# Nanobody substitutions against a bacteriocin immunity protein

The target is a bacteriocin immunity protein from Bacillota: MNQDKKLALIEKVNGLLGDLNKTVETNNEVKTLIQTAYNSINKPEKTTQKYNEISDAIREMNGTFQEVALQKEYQFSPEQNDIINKLRTLSREPMSQKGIGTINGVVW

The starting nanobody, numbered sequentially rather than by an antibody scheme: EVQLVESGGGLVQPGRSLTLSCAASGFTVDTYKMGWYRQAPGKQRELVAAIDYSFPSYADSVKGRFTISRDNAKNSIYLQMNSLRPEDTALYYCAARDRLTGKNYWGQGTQVTVSS

The two are predicted to dock like this:
């Protein structure tokens, strides 16, 4: 994937994170998780580095969302779930080009 | 043509408030990463605040005192500066970054002086 396509994917992911972030009230732990994912992707300065952070950042955020939902600490709306599903789909692009993924140091 | 025009700078006493404005043309402010930088004499230009999508960010030295905001209807961004200190004295620049090309654009700056 060339640099233009990587940048386009990064900004599409950032846009969806931004949309999700607007749906969550200030001082909610879910908003903090969204901010953390955004920071993980965007802290690196180079486009390739940002691109390579997408799959891990989104997987970590979504894993914690599942825990929060199972513990009944937050109820995700249909709109929020739609955005979360789009993010999950987009996050597979960088992972599929790497060939494998690792979750929390455990071999997949 | 991308243009950024800052306004609202001035001389203020410590502890007072000031609002900076940046009017943008040639693009819509929600399509670029927008920010405020400042440069004091003899110092390097430093990031003060940025807003990207719904995510604001701040330099540690201004957290809790400064607030960046965006008004899409006026195609402008703002910097609300509260509890101003002499060390906030600087030339403040509006900045824009095209997300897809990475190109940066700068305004000419507006002077903020915090002094008795």
């Amino acid at each position: 994937m060339n640099q233009d396509k990587k940048l386009a994917l990064i900004e599409k992911v950032n846009g969806l994170l931004g949309d999700l972030n607007k749906t969550v009230e200030t001082n909610n732990e879910v908003k903090t998780l969204i901010q953390t994912a955004y920071n993980s992707i965007n802290k690196p300065e180079k486009t390739t580095q940002k691109y390579n952070e997408i799959s891990d950042a989104i997987r970590e955020m979504n894993g914690t969302f599942q825990e929060v939902a199972l513990q009944k600490e937050y109820q995700f709306s249909p709109e929020q779930n739609d955005i979360i599903n789009k993010l999950r789909t987009l996050s597979r692009e960088p992972m599929s080009q790497k060939g494998i993924g690792t979750i929390n140091g455990v071999v997949w | 043509e991308v243009q950024l025009v800052e306004s609202g700078g001035g001389l203020v006493q410590p502890g007072r408030s000031l609002t900076l404005s940046c009017a943008a043309s040639g693009f819509t402010v929600d399509t670029y990463k927008m920010g405020w930088y400042r440069q004091a004499p003899g110092k390097q230009r430093e990031l003060v605040a940025a807003i990207d999508y719904s995510f604001p960010s701040y330099a540690d030295s201004v957290k809790g005192r400064f607030t960046i905001s965006r008004d899409n209807a006026k195609n402008s961004i703002y910097l609300q500066m509260n509890s101003l200190r002499p060390e906030d004295t600087a030339l403040y620049y509006c900045a824009a970054r095209d997300r897809l090309t990475g190109k940066n654009y700068w305004g000419q700056g507006t002077q903020v002086t915090v002094s008795s």

All structures and changes in binding described here are a model's predictions, not measurements.

## Histidine in place of Phe55

Q: What does histidine in place of Phe55, in the binder's CDR2 loop, do?

A: Predicted affinity falls sharply. Phe55 lies against a helical patch formed by the target's Leu17, Gly18, Asn21, Ile34, Gln35 and Tyr38, whereas the mutant cannot be placed reliably. Histidine's ring is probably too small and polar for this largely nonpolar site.

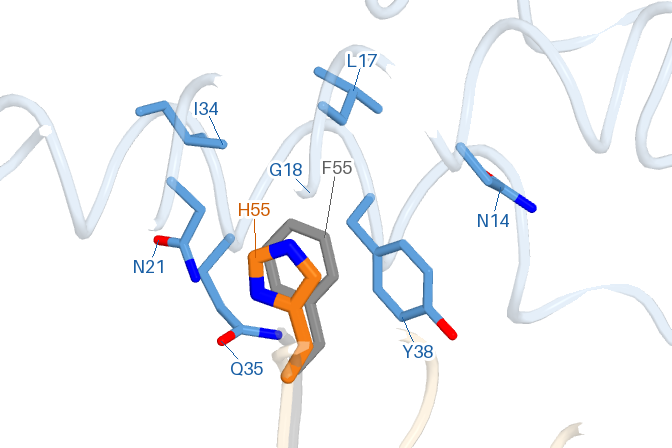
Histidine (orange) in place of Phe55 (gray), overlaid on the earlier pose, with target residues including Leu17, Ile34 and Tyr38 in blue. In every panel, a dashed line is a polar contact in that particular model; the description keeps to bonds found in a majority of the models.

## Leucine in place of Phe55

Q: How does leucine in place of the binder's Phe55 fare?

A: It ranks far lower, and the model finds no convincing way to dock it. Leucine is nonpolar, so hydrophobicity alone seems insufficient: the patch may need the breadth of a flat phenyl ring.

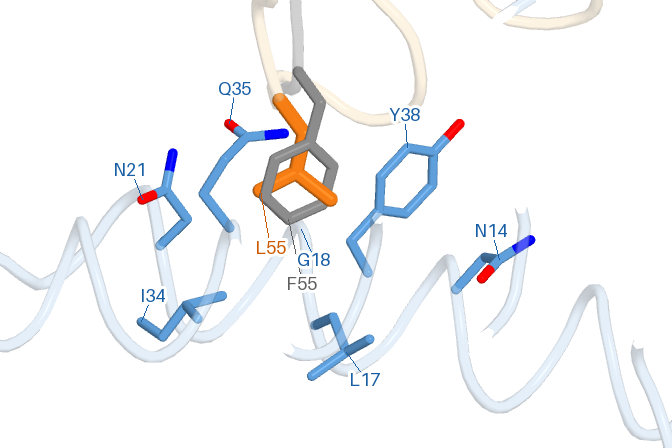
Leucine in place of Phe55, with the target's Leu17, Gly18, Ile34 and Tyr38.

## Threonine in place of Leu100

Q: What follows from threonine in place of Leu100, in the binder's CDR3?

A: The mutant is less likely to bind, by the model. Leu100 rests against the target's Glu11, while threonine only grazes that residue and the target's Leu7. Glu11 also loses its hydrogen bonds from the binder's Tyr53 and its close packing with the binder's Arg99. The larger leucine may help hold these neighbors in position.

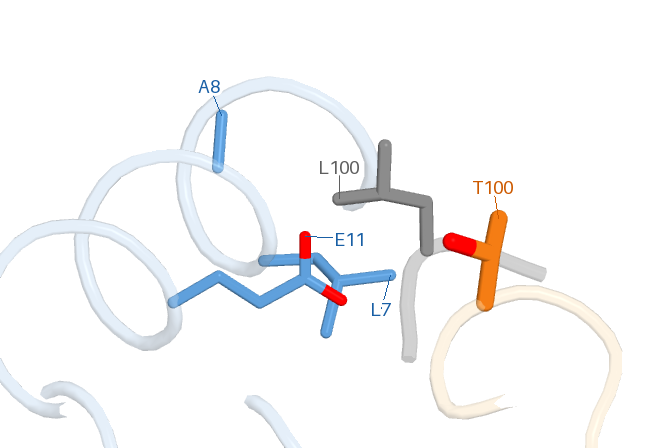
Threonine in place of Leu100, with the target's Leu7, Ala8 and Glu11.

## Aspartate in place of Phe55

Q: Where does a binder with aspartate in place of Phe55 rank?

A: Far lower than the starting sequence, which remains the working design. No dependable complex emerges. Aspartate lacks the ring that covers the target's Leu17 and Ile34, and burying its charge there would probably be costly.

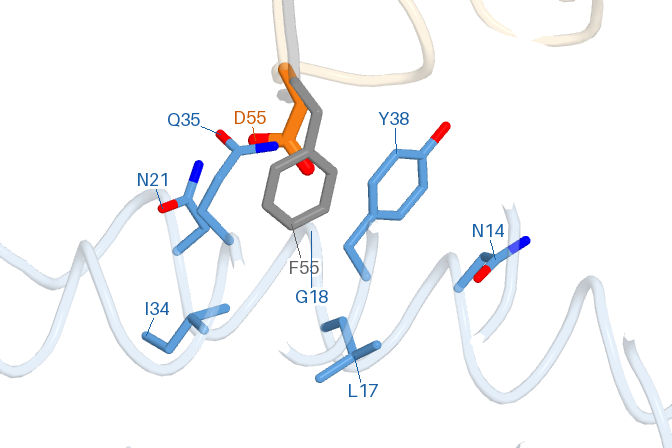
Aspartate in place of Phe55, overlaid on the earlier pose, with the target's Leu17, Ile34 and Tyr38.

## Threonine in place of Pro56

Q: What happens with threonine in place of Pro56, in the binder's CDR2?

A: Predicted affinity rises, and this mutant becomes the working design. Proline has no consistent contact with the target, and threonine only brushes the target's Gln35, too little to explain the gain. Removing proline's backbone constraint may let the adjacent Phe55 settle more comfortably.

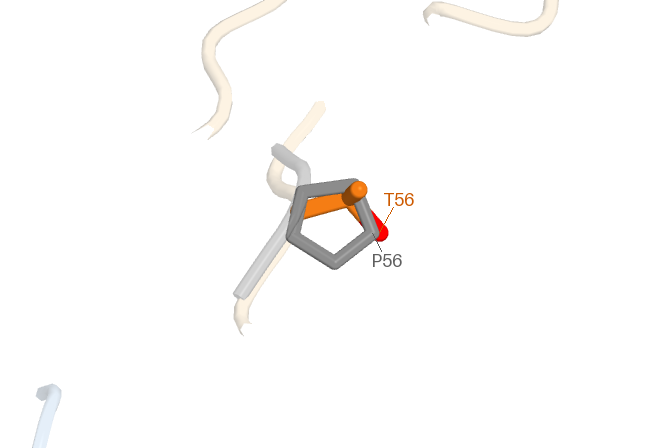
Threonine in place of Pro56, with no target residue near enough to show.

## Glycine in place of Arg99, serine in place of Gly102

Q: In the binder's CDR3, what do glycine in place of Arg99 and serine in place of Gly102 do together?

A: By the model, binding becomes much less likely. Arg99 lies along the target's Glu11 and forms a salt bridge with it, while glycine merely skims the target's Leu7. Ser102 loses the faint contact that Gly102 has with Leu7, and the binder's Tyr53 stops hydrogen bonding to Glu11. The lost charge pair is a plausible cause, though neither substitution is tested alone.

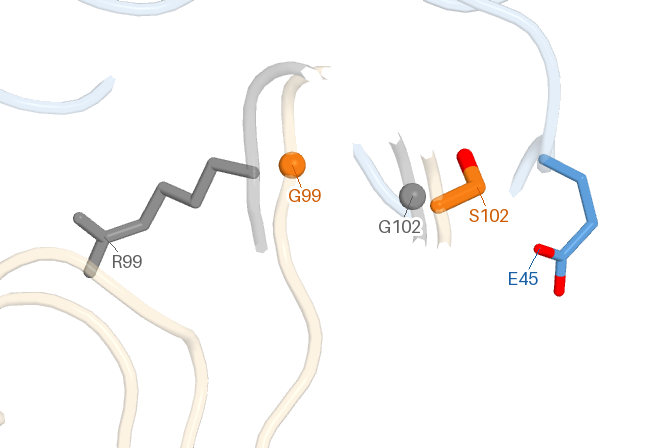
Glycine in place of Arg99 and serine in place of Gly102, with the earlier binder overlaid on the new pose and the target's Glu45 shown.

## Phenylalanine in place of Tyr53, glycine in place of Leu100

Q: How does the binder respond to phenylalanine in place of Tyr53, in CDR2, with glycine in place of Leu100?

A: It ranks lower. Phenylalanine still covers the target's Asn14 and Gly15, but without a hydroxyl it loses tyrosine's hydrogen bonds to the side chain and backbone of the target's Glu11. In the working design Leu100 now only grazes the target's Leu7, and glycine does the same. The binder's Arg99 also loses its salt bridge, so either substitution may be loosening the network around Glu11.

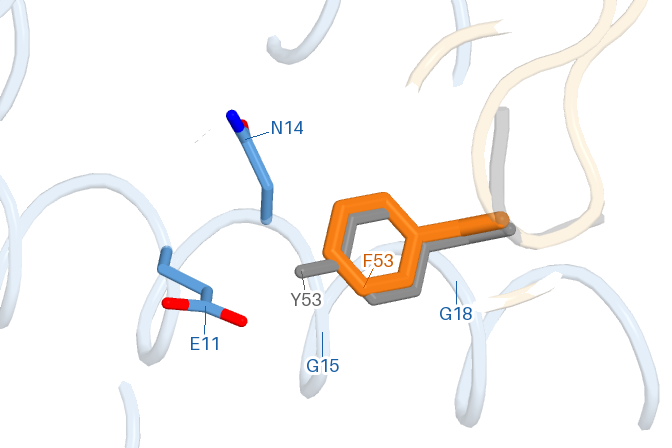
Phenylalanine in place of Tyr53, with the target's Glu11, Asn14 and Gly15.

## Phenylalanine in place of Tyr53, serine in place of Arg99

Q: What if the binder pairs phenylalanine in place of Tyr53 with serine in place of Arg99?

A: Predicted affinity falls steeply. Phe53 touches the target's Glu11, Asn14 and Gly15 but makes no hydrogen bonds. Ser99 offers Glu11 a hydrogen bond instead of a salt bridge, and the binder's Leu100 gains contact with it too. These neutral contacts appear to be a poor exchange for the tyrosine hydroxyl and the positive charge together.

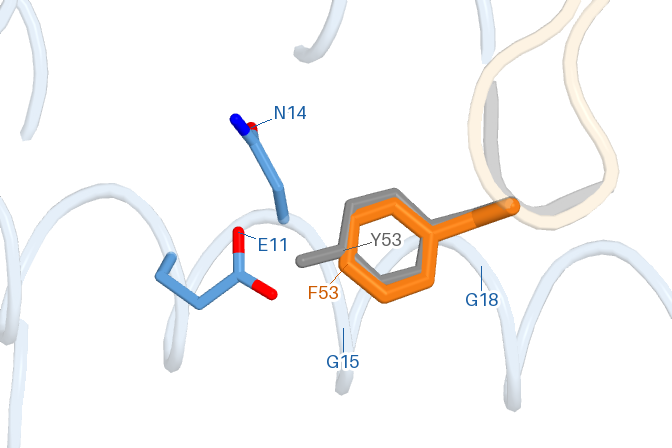
Phenylalanine in place of Tyr53, shown with the target's Glu11, Asn14, Gly15 and Gly18.

## Isoleucine in place of Arg99, phenylalanine in place of Gly102

Q: What comes of isoleucine in place of Arg99 and phenylalanine in place of Gly102 in the binder?

A: The mutant ranks much lower. Ile99 still meets the target's Glu11 but cannot pair with its charge. Phe102 settles against the target's Leu7 and Thr47, where glycine hardly reaches Leu7. The added nonpolar contact apparently fails to replace the salt bridge, although the bulky ring could carry its own cost.

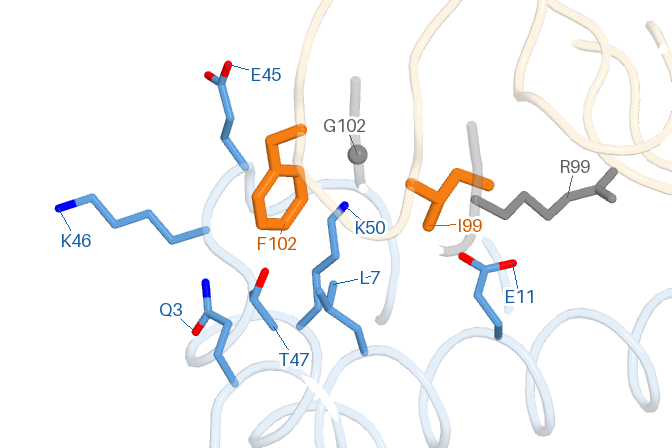
Isoleucine in place of Arg99 and phenylalanine in place of Gly102, with target residues including Leu7, Glu11 and Thr47.

## Proline in place of Tyr53, valine in place of Ser54

Q: How do proline in place of Tyr53 and valine in place of Ser54, both in the binder's CDR2, fare?

A: The model finds binding far less likely and settles on no reliable arrangement. In the working design, Ser54 hydrogen bonds to the target's Asn21 and Gly18 backbone, and sits against Gly18 and Lys22. The substitutions remove both its hydroxyl and Tyr53's, and proline may also distort the loop. Their effects cannot be separated.

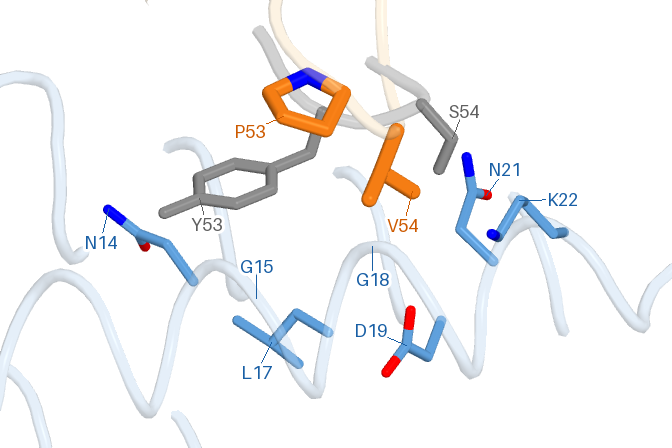
Proline in place of Tyr53 and valine in place of Ser54, overlaid on the earlier pose, with the target's Asn14, Gly18, Asn21 and Lys22.

## Threonine in place of Ser54

Q: What is the effect of threonine in place of the binder's Ser54?

A: Predicted affinity falls. Threonine keeps the hydrogen bonds to the target's Gly18 and Asn21 but loses contact with its Lys22, and the binder's Tyr53 loses its bond to the target's Glu11 backbone. The extra methyl group may nudge a closely fitted loop out of position.

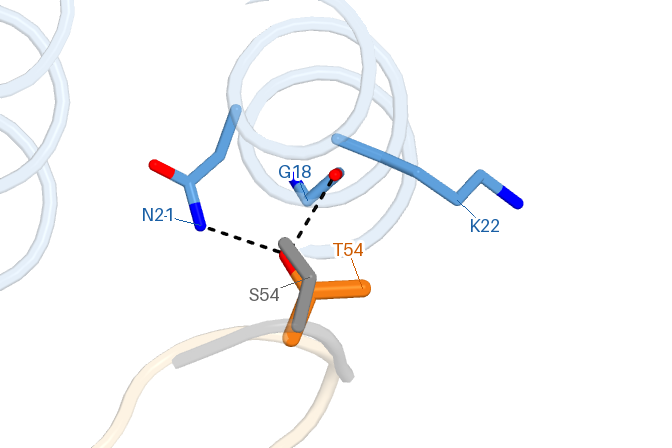
Threonine in place of Ser54, with the target's Gly18, Asn21 and Lys22.

## Methionine in place of Phe55, tyrosine in place of Arg99

Q: Where does the binder land with methionine in place of Phe55 and tyrosine in place of Arg99?

A: It ranks far below the working design, with no trustworthy placement on the target. It gives up both the ring beside the target's Leu17 and Ile34 and the charge facing its Glu11. Either loss could account for the result.

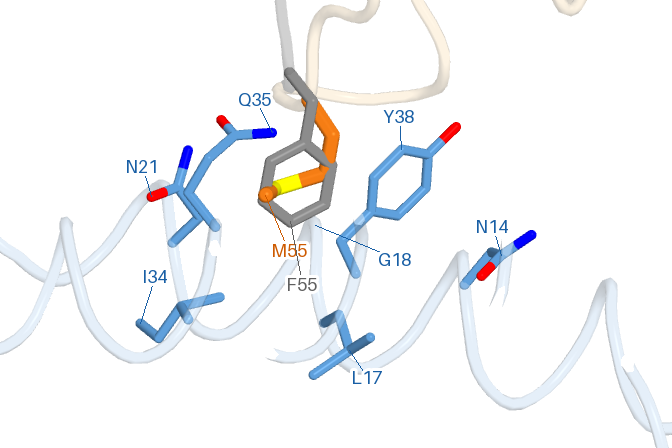
Methionine in place of Phe55, with the target's Leu17, Ile34 and Tyr38.

## Isoleucine in place of Tyr53

Q: What does isoleucine in place of the binder's Tyr53 do?

A: It brings a large fall in predicted affinity. Isoleucine keeps contact with the target's Asn14 but loses Gly15 and the hydrogen bonds to Glu11. The binder shifts, bringing its Leu100 against the target's Leu7. A short, branched side chain seems unable to span the helix as tyrosine does.

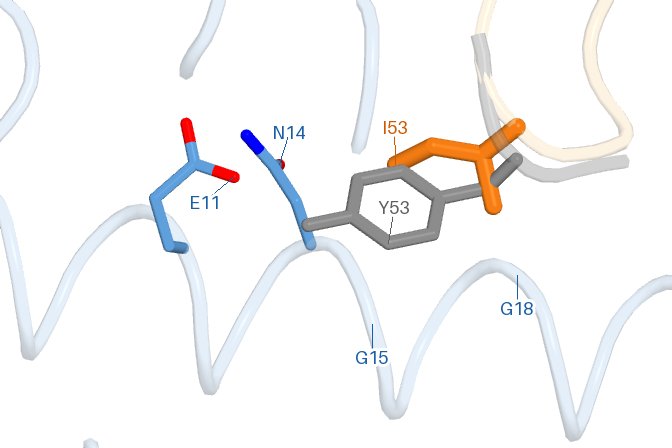
Isoleucine in place of Tyr53, with the target's Glu11, Asn14 and Gly15.

## Asparagine in place of Tyr53

Q: And asparagine in place of the binder's Tyr53?

A: This mutant is much less likely to bind, according to the model, and its position on the target is uncertain. Asparagine can donate hydrogen bonds, but it is probably too short to cover the target's Asn14 and Gly15 while reaching Glu11.

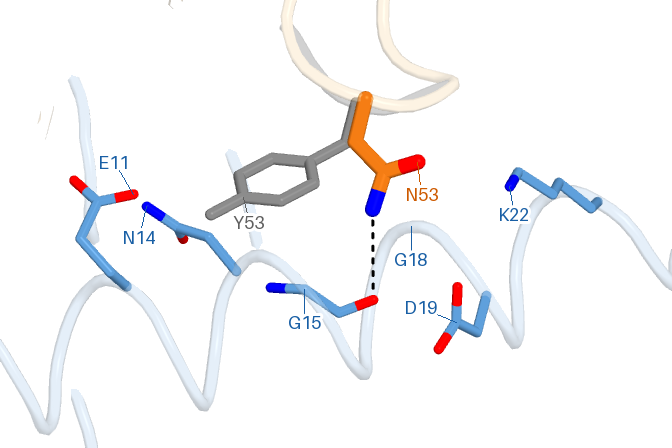
Asparagine in place of Tyr53, with the target's Glu11, Asn14, Gly15 and Gly18.

## Asparagine in place of Ser57

Q: What happens with asparagine in place of Ser57, in the binder's CDR2?

A: The mutant ranks higher, so Asn57 joins Thr56 in the working design. Serine makes no lasting contact, whereas asparagine hydrogen bonds to the target's Asn39. Its longer amide side chain appears to extend the interface without disturbing existing contacts.

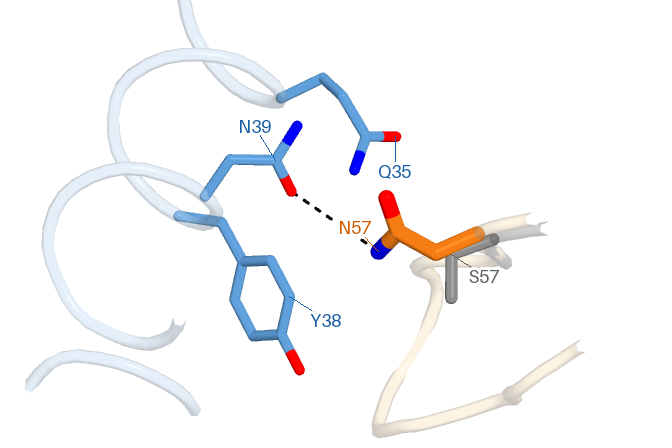
Asparagine in place of Ser57, with the target's Gln35, Tyr38 and Asn39.

## Valine in place of Thr56, glutamate in place of Asp98

Q: How does the binder fare with valine in place of Thr56 in CDR2 and glutamate in place of Asp98 in CDR3?

A: Predicted affinity rises, and both substitutions are kept. Valine, like threonine, only brushes the target's Gln35, and neither acid at position 98 stays in touch with the target. The binder's Leu100 regains contact with the target's Glu11, which suggests a subtle loop adjustment, but the contacts do not show which substitution is responsible.

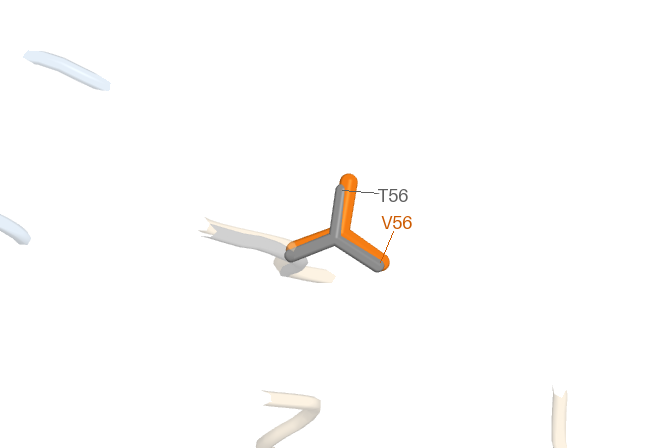
Valine in place of Thr56, with no target residue near enough to show.

## What this target wants from a binder

The best design carries Val56, Asn57 and Glu98, ranks far higher than the start, and has a confidently predicted interface: EVQLVESGGGLVQPGRSLTLSCAASGFTVDTYKMGWYRQAPGKQRELVAAIDYSFVNYADSVKGRFTISRDNAKNSIYLQMNSLRPEDTALYYCAARERLTGKNYWGQGTQVTVSS

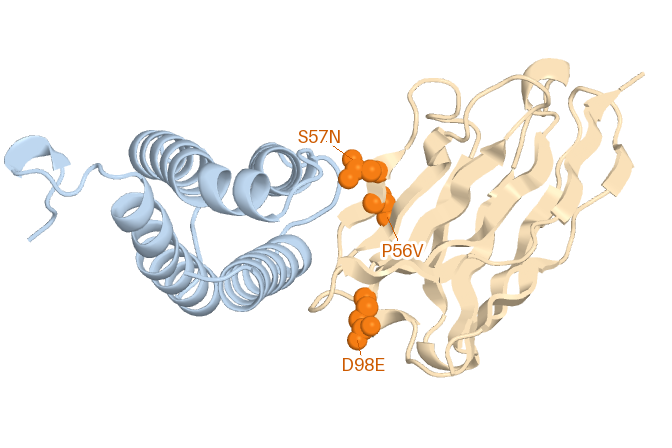
The whole final complex, with the target pale blue, the binder pale orange and the side chains that differ from the start as orange spheres.

The predictions favor a binder whose CDR2 fits closely against the target's helices. Phe55 supplies a phenyl ring for the patch around the target's Leu17, Ile34 and Tyr38, and Ser54 a small hydroxyl beside its Gly18 and Asn21. Tyr53 supplies both a ring and a hydroxyl that reaches the target's Glu11. From CDR3, the model prefers Arg99's positive charge and Leu100's bulk at that same glutamate, although Arg99 is only ever changed in double mutants.

The predicted gains lie beside this core: an amide at binder position 57 to reach the target's Asn39, and threonine rather than proline at 56 or, better still, Val56 together with Glu98. The predictions argue against smaller, polar or charged replacements for Phe55, added branching at 54, and stripping the target's Glu11 of its hydrogen bonds or its salt bridge.